# A nanobody against a GFA family protein, substitution by substitution

The target, a GFA family protein from Pseudomonadota: MNGGCLCGYIRYHVSAAVLDAGYCHCRLCQKSSGAPVLAWATVATSAFAYTSGSPAVFHSSATAQREFCPHCGTQLVFRHSREPDWLDFTMASLDEPAQLPPQYHIWIQSRLAWLHLDDTLPQYADSGPDGIYSEINKKVLRR

The starting nanobody (VHH): EVQLVESGGGLVQAGGSLRLSCVASGIEPLSVIVAWYRQPPGNERDWVATIFVVGALYADSVKGRFTVSRDNAKNTLYLQMNSLEPEDTATYYCWDRINDIWGQGTLVTVSS

Backbone model:
């Protein structure tokens, strides 16, 4: 599978089948893309390579980074340093994005109410008990 | 509220096999992304395996010996452990990655 950014500066190749695909409704995905939801695909890190250009990097936390085209802004890759063996890439940045449709929704609690998706996919709210998790990251995400 | 309960741990000889189970209880089922971690005595938790919607990934130390699977009808995650080695001795935890929920763990002891 091949993909890239809008302007053609960044190209990538995926050499294995995706492990997973899903919709993320979190506030960070909404703000980083300007879209109401992002579709992500998951692959082993060893199966993904940039073949042309170099992404810009935004560190959205101490452990998370988002990679995008420095010229056109296309969002491409999400990496988490505590899960280095896989990454997520934006499904819509593929040359042929219809290969694996998303199979679930996460962060549905921050879904924009005017967005209506007519599917029966599993939906997950990330609403863990107050005070058990890092509340700073959860509060930022819910904004 | 969802609780995760691991079972199937115990004492086993080196070269033996065990199957661990992780059952979700409560209103919501296990999410589509679930993992096994282990904590060796006196050490930090280490990643073992993650099951995704279509595939699974394994830590290098367990590839070819361990297999993760799930039964959605029983709301259960499994870890099949073959060719066990003394270094596999640990408390094994299941983790619902999407909901960020951990089980309480099950102890596996592999004797030489």
């Amino acid at each position: 599978m091949n993909g890239g950014c809008l302007c053609g500066y960044i190209r990538y190749h995926v050499s294995a089948a995706v492990l997973d695909a899903g919709y993320c409704h979190c506030r960070l995905c909404q703000k980083s893309s300007g879209a109401p939801v992002l579709a992500w695909a998951t692959v082993a890190t060893s199966a993904f390579a940039y073949t042309s250009g170099s992404p810009a990097v935004f560190h959205s936390s101490a452990t998370a980074q988002r990679e995008f085209c420095p010229h056109c802004g296309t969002q491409l890759v999400f990496r988490h340093s505590r899960e280095p063996d896989w990454l997520d890439f934006t499904m819509a940045s593929l040359d042929e994005p219809a290969q694996l449709p998303p199979q679930y929704h996460i962060w549905i609690q921050s879904r924009l109410a005017w967005l209506h998706l007519d599917d029966t996919l599993p939906q997950y709210a990330d609403s863990g008990p107050d005070g058990i998790y890092s509340e700073i990251n959860k509060k930022v995400l819910r904004r | 509220e969802v609780q995760l309960v691991e079972s199937g741990g115990g004492l086993v000889q080196a070269g033996g096999s065990l199957r661990l189970s992780c059952v979700a209880s409560g209103i919501e089922p296990l999410s589509v992304i679930v993992a096994w971690y282990r904590q060796p005595p006196g050490n930090e938790r280490d990643w073992v395996a993650t099951i995704f919607v279509v595939g699974a990934l394994y830590a290098d130390s367990v590839k070819g010996r361990f297999t993760v699977s799930r039964d959605n009808a029983k709301n259960t995650l499994y870890l099949q452990m073959n060719s066990l080695e003394p270094e596999d001795t640990a408390t094994y935890y299941c983790w619902d990655r999407i909901n960020d929920i951990w089980g309480q763990g099950t102890l596996v002891t592999v004797s030489s």

The site combined strand residues of the target (L19, D20, T42, A44 and W86) with loop residues (including E83, D85, Q103, Y104, I106 and Y124). The binder's CDR2 loop covered the strand patch, and its framework residue W47 lay against target D85 and W86. CDR1 and CDR3 met at target Y124, and CDR3 also reached target E83.

Residues are numbered sequentially along each chain, not by an antibody scheme. None of these binders was made or assayed, so all structures and effects on binding are predictions. Each step was compared with the baseline, the best design up to that point.

## Step 1: R97Y

Binder R97, in CDR3, rested against target E83 and formed a salt bridge with it. With tyrosine there, predicted affinity fell sharply, and the substitution was dropped. The model could no longer place the binder reliably. Tyrosine has no positive charge to offer a glutamate, so loss of the ion pair was a likely cause.

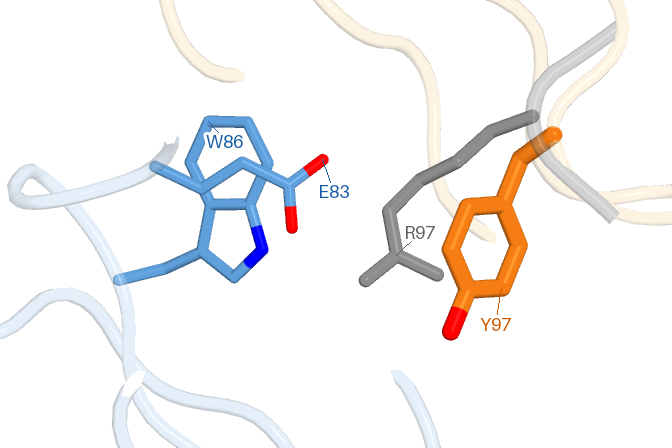
R97Y, overlaid on the earlier design's pose near target E83 and W86, with the old side chain in gray, the new one in orange and target residues in blue. Only one of the repeated predictions is pictured each time, with dashes for its possible hydrogen bonds; the discussion ignores those that don't recur across predictions.

## Step 2: V53P + I98F

Binder V53, in CDR2, touched target D20, Q103 and Y104, while I98, in CDR3, touched target I106 and Y124. The pair outperformed the starting design in silico and became the baseline.

F98 kept the isoleucine's partners, added target Y104 and S127, and made a backbone hydrogen bond to S127. P53 touched only target D20. Elsewhere, binder Y37 and W102 picked up target I136 and E135, respectively, while binder G55 lost its backbone hydrogen bond to target L19 and R97 lost its packing, though not its salt bridge, with target E83. An aromatic ring plausibly suited the tyrosine-rich patch, but this step alone could not divide the credit.

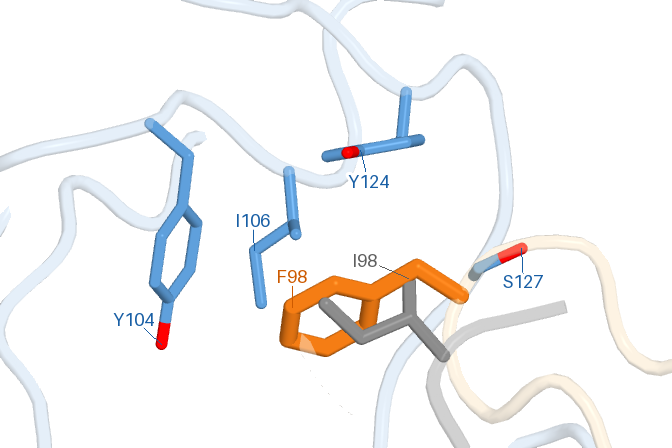
I98F with target Y104, I106, Y124 and S127.

## Step 3: N99S

Binder N99, in CDR3, only grazed target Y124 and S127. The serine variant came out behind in the prediction and was set aside. S99 grazed just S127, and binder Y37, W95 and W102 lost their respective contacts with target I136, Y133 and E135. The asparagine may have helped shape CDR3, since its own faint contacts explained little.

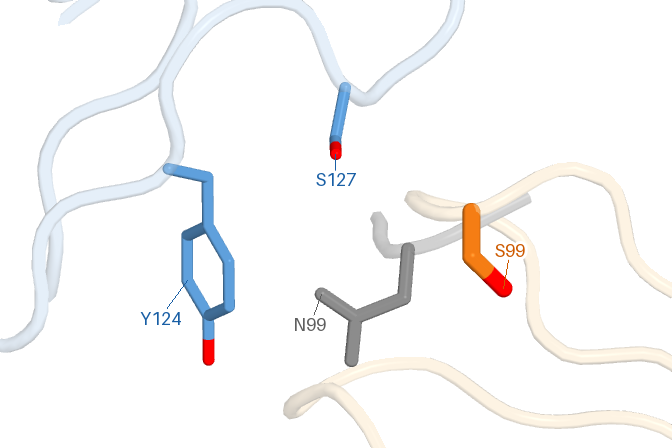
N99S with target Y124 and S127.

## Step 4: S31F + F98T

Binder S31, in CDR1, lay against target Y124, and F98 sat among target Y104, I106, Y124 and S127. This variant was expected to be a much weaker binder, so the baseline stood. No dependable binding arrangement emerged. Threonine may have been too small and polar to replace the ring, or F31 may have crowded target Y124.

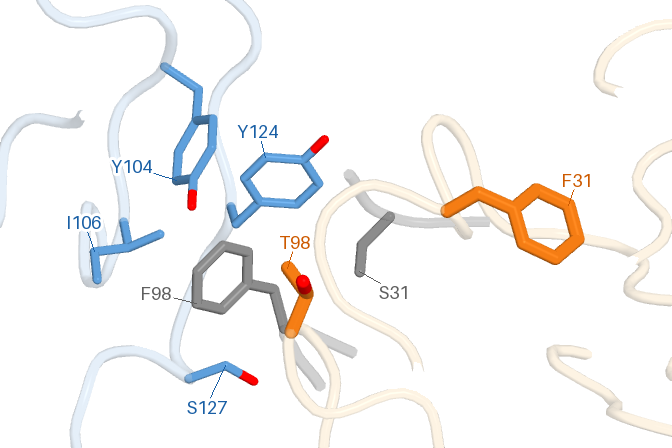
S31F + F98T with target Y104, I106, Y124 and S127.

## Step 5: L57F + F98G

Binder L57, in CDR2, contacted target L19, A44 and W86, while F98 occupied the patch around target Y104 and Y124. By the model, the double variant was far less likely to bind, and it was discarded. Its position on the target was uncertain. Glycine removed a whole side chain and probably loosened CDR3, though the extra bulk at binder position 57 could also have contributed.

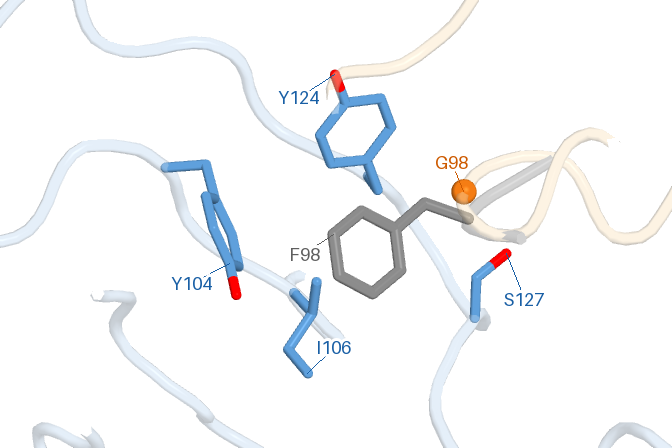
F98G, overlaid on the earlier design's pose, with target Y104, I106, Y124 and S127.

## Step 6: R97L

In this baseline, binder R97 made its salt bridge to target E83 and a hydrogen bond to target Y133. Leucine underperformed badly in silico, and arginine stayed. As with tyrosine, the model found no convincing placement. Two quite different neutral residues had now fared alike, suggesting that the position needed arginine's charge and reach.

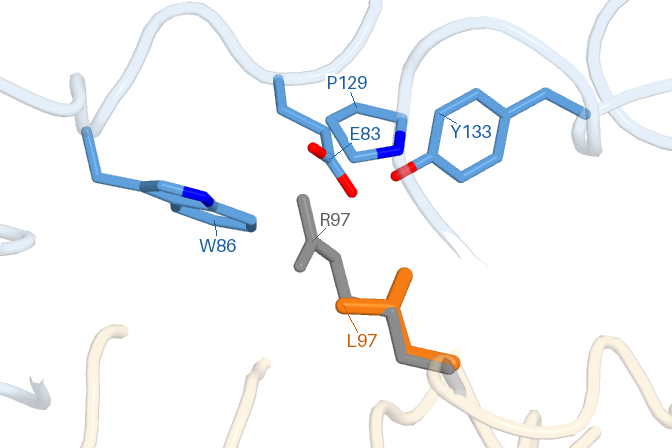
R97L, overlaid on the earlier design's pose, with target E83, W86, P129 and Y133.

## Step 7: P53L

Binder P53 touched only target D20. Predicted affinity rose with leucine, which joined F98 in the baseline.

L53 contacted target D20, Q103 and Y104, and its backbone hydrogen-bonded to that of target L19. Binder I33 regained a contact with target D20, while binder Y37 and W102 lost theirs with target I136 and E135. Proline has no backbone NH and restricts the shape of a loop. Leucine probably allowed better pairing with the target strand while reaching farther with its side chain.

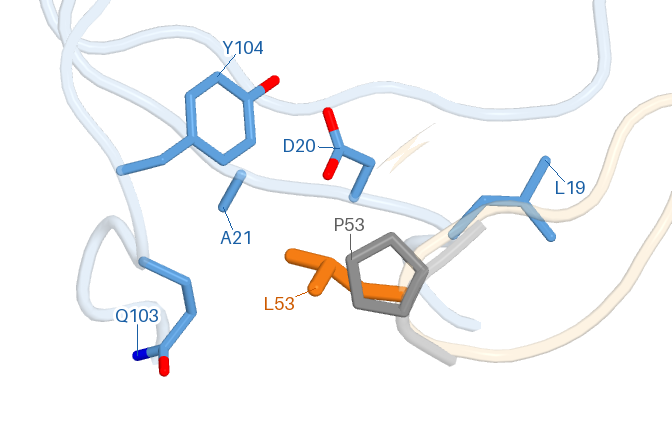
P53L with target L19, D20, Q103 and Y104.

## Step 8: I33F + T50Y

Binder I33, in CDR1, rested on target D20, and T50, in CDR2, rested on target W86. The variant came out far behind in the prediction, and neither substitution was kept. Both new rings retained those partners, but binder W47 lost target W86 and binder L57 lost target A44. One or both bulky residues may have pushed neighbors off the strand patch.

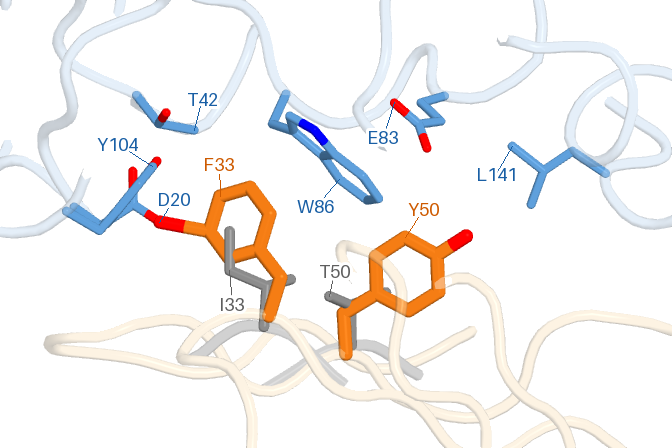
I33F + T50Y with target residues including D20, T42, W86 and Y104.

## Step 9: L57I

Binder L57 sat against target L19, A44 and W86. Exchanging it for its isomer made predicted affinity fall steeply, so leucine remained. I57 touched the same residues, and the only contact lost was between binder L53 and target D20. That hardly explained so large an effect. Isoleucine branches closer to the backbone, so shape may have mattered here as well as hydrophobicity.

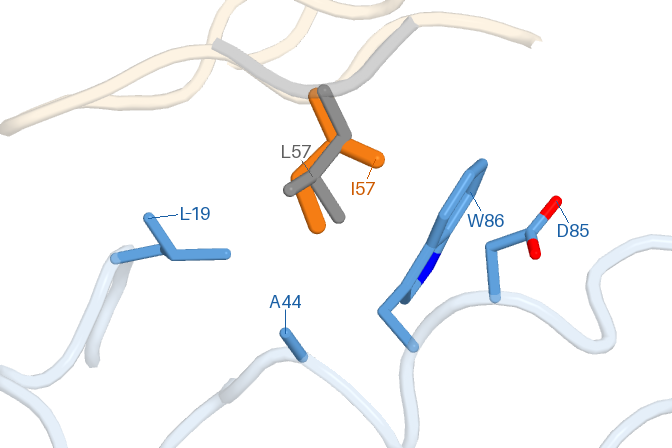
L57I with target L19, A44, D85 and W86.

## Step 10: T50S + I101V

Binder T50 leaned on target W86, whereas I101, in CDR3, had no consistent partner on the target. The model rated the pair much less likely to bind, leaving the baseline unchanged. S50 only brushed target W86, and V101 still made no lasting contact. Threonine's methyl group may have supplied useful packing against the tryptophan, although an effect of V101 on loop shape could not be excluded.

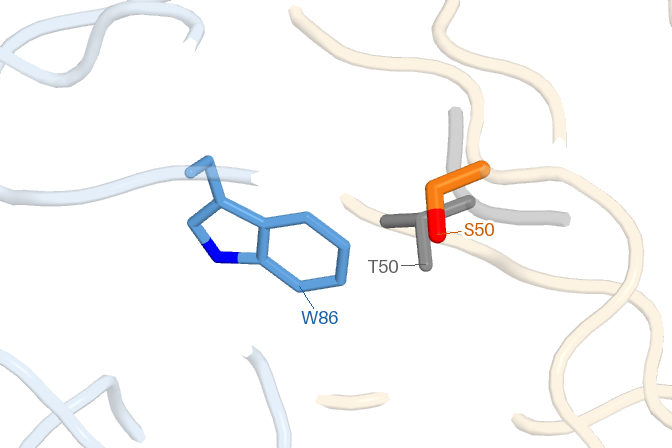
T50S with target W86.

## Step 11: T50P + F52L

Binder T50 touched target W86, and its CDR2 neighbor F52 spanned target L19, D20, T42 and W86. Together the substitutions underperformed by a wide margin in silico and were dropped. The modelled complex was too uncertain for contacts to be read. Proline could have distorted the start of CDR2, and leucine could have left part of the ring's broad footprint uncovered.

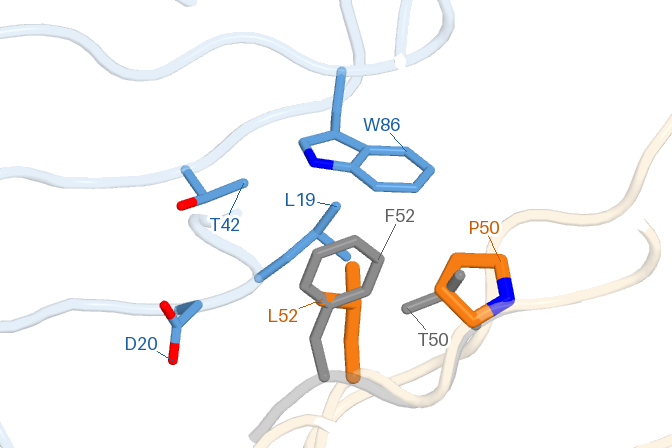
T50P + F52L, overlaid on the earlier design's pose, with target L19, D20, T42 and W86.

## Step 12: L57F

Binder L57, next to target L19, A44 and W86, was now changed to phenylalanine on its own. The result was expected to be a far weaker binder and was not retained. F57 kept those partners and added target D85, but binder W47 lost D85 and binder F52 lost target D20. The larger ring seemed to gain its contact at its neighbors' expense, a reason to look beyond the substituted residue.

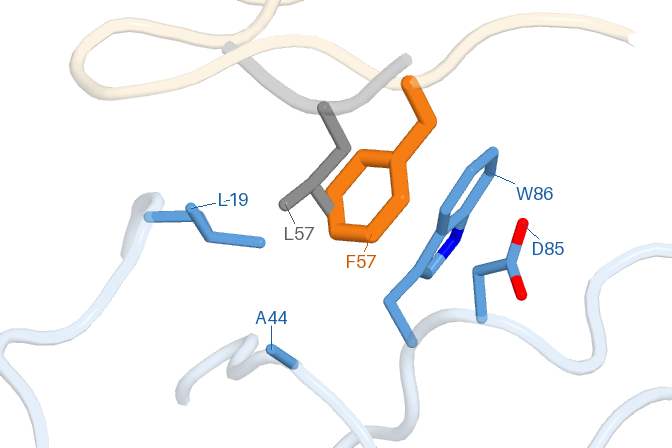
L57F with target L19, A44, D85 and W86.

## Step 13: F98I

Binder F98 contacted target Y104, I106 and Y124, with a backbone hydrogen bond to target S127. Restoring the original isoleucine put the design far behind in the prediction, so F98 stayed.

I98 kept all of these except target Y104. Binder V32 also lost its backbone hydrogen bond to target Y124, although binder R97 regained packing with target E83. This reversal isolated position 98 and supported the idea that the ring helped by reaching both target tyrosines.

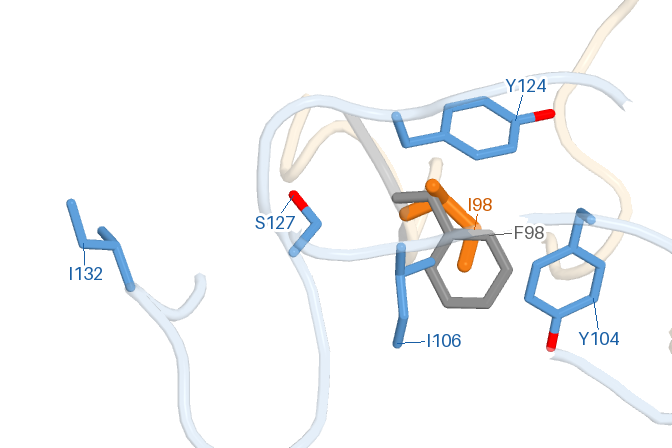
F98I with target Y104, I106, Y124 and S127.

## Step 14: I33V + V54L

Binder I33 touched target D20. V54, in CDR2, lay against target L19 and shared a backbone-to-backbone hydrogen bond with it. The pair came out ahead in the prediction, and both substitutions entered the baseline.

L54 kept both interactions with target L19, while V33 only skimmed target D20, so the contacts did not explain the gain. Leucine may have fitted L19 better, or valine may have eased crowding beside the charged D20. Neither was tried alone.

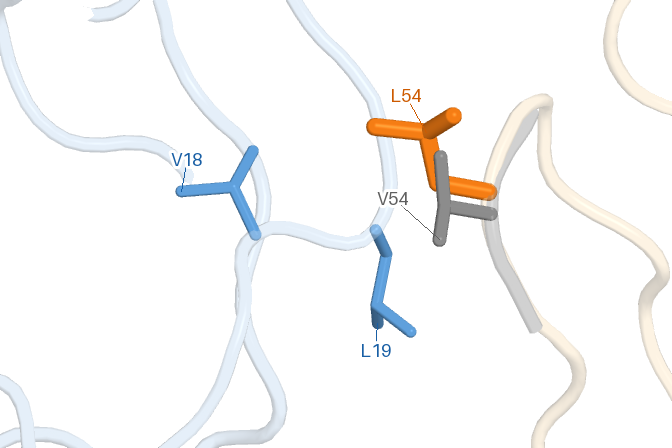
V54L with target V18 and L19.

## Step 15: F52N + L57F

Binder F52 covered target L19, D20, T42 and W86, and L57 adjoined it on target L19, A44 and W86. Predicted affinity dropped a long way, and the baseline held. The model settled on no trustworthy complex. A small polar asparagine seemed a poor match for target L19 and W86, but L57F had been costly alone, so the share due to F52N was unknown.

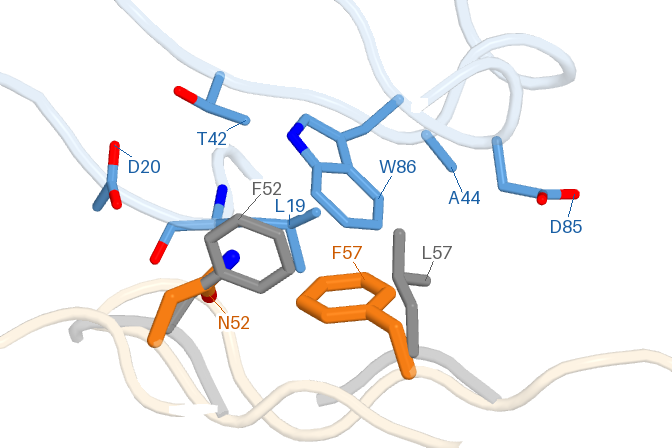
F52N + L57F, overlaid on the earlier design's pose, with target L19, D20, T42, A44 and W86.

## Step 16: L57F + D100S

Binder L57 again started against target L19, A44 and W86, while D100, in CDR3, made only glancing contact with target S127, I132 and S134. The variant heavily underperformed the baseline in silico and was rejected.

F57 added target D85, and S100 merely grazed target D126. Binder F98 and N99 gained packing with target S127 and Y124, respectively, but binder V32 lost its hydrogen bond to target Y124. As in step 12, binder W47 lost target D85 and binder F52 lost target D20. The repeat suggested crowding by F57, without clearing D100S.

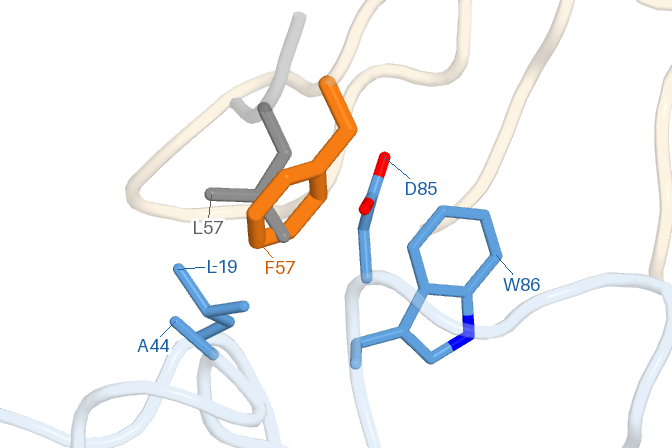
L57F with target L19, A44, D85 and W86.

## The final design

The best design overall was the one from step 14: EVQLVESGGGLVQAGGSLRLSCVASGIEPLSVVVAWYRQPPGNERDWVATIFLLGALYADSVKGRFTVSRDNAKNTLYLQMNSLEPEDTATYYCWDRFNDIWGQGTLVTVSS

It carried I33V + V53L + V54L + I98F, with position 53 having passed through proline, and it was expected to be a much stronger binder than the starting nanobody. The model was confident about its interface.

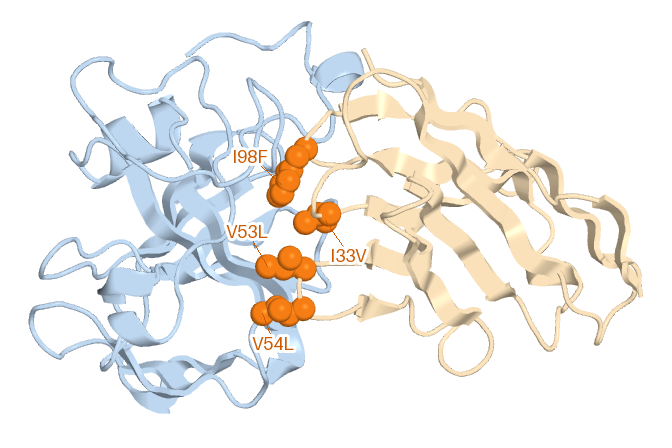
The whole final complex, with the target in pale blue, the binder in pale orange and the side chains that differ from the start as orange spheres.

## What this target wanted from a binder

On the strand patch, the predictions favored closely fitted, mostly hydrophobic side chains. Binder W47, T50, F52 and L57 gathered around target W86, with F52 and L57 also covering target L19. Leucine was preferred at binder position 57 over both isoleucine and phenylalanine. The support for T50 and F52 was less direct, because they were changed only in pairs, and W47 was never varied. Binder L53 and L54 paired their backbones with target L19, and leucine was favored over proline at position 53.

On the target's loops, the predictions favored an aromatic ring at binder position 98, set against target Y104, I106 and Y124, with binder S31 and V32 also meeting Y124. They favored a positively charged arginine at binder position 97, opposite target E83.

The changes to avoid, by the model, were neutral replacements for R97, smaller residues at 98, extra bulk or altered branching at 57 and, less severely, serine at 99. Combinations that enlarged 31 or 33, or replaced T50 or F52, also fared poorly. Overall, the predictions favored side chains that filled their own part of the site while leaving the packing around target L19 and W86 intact.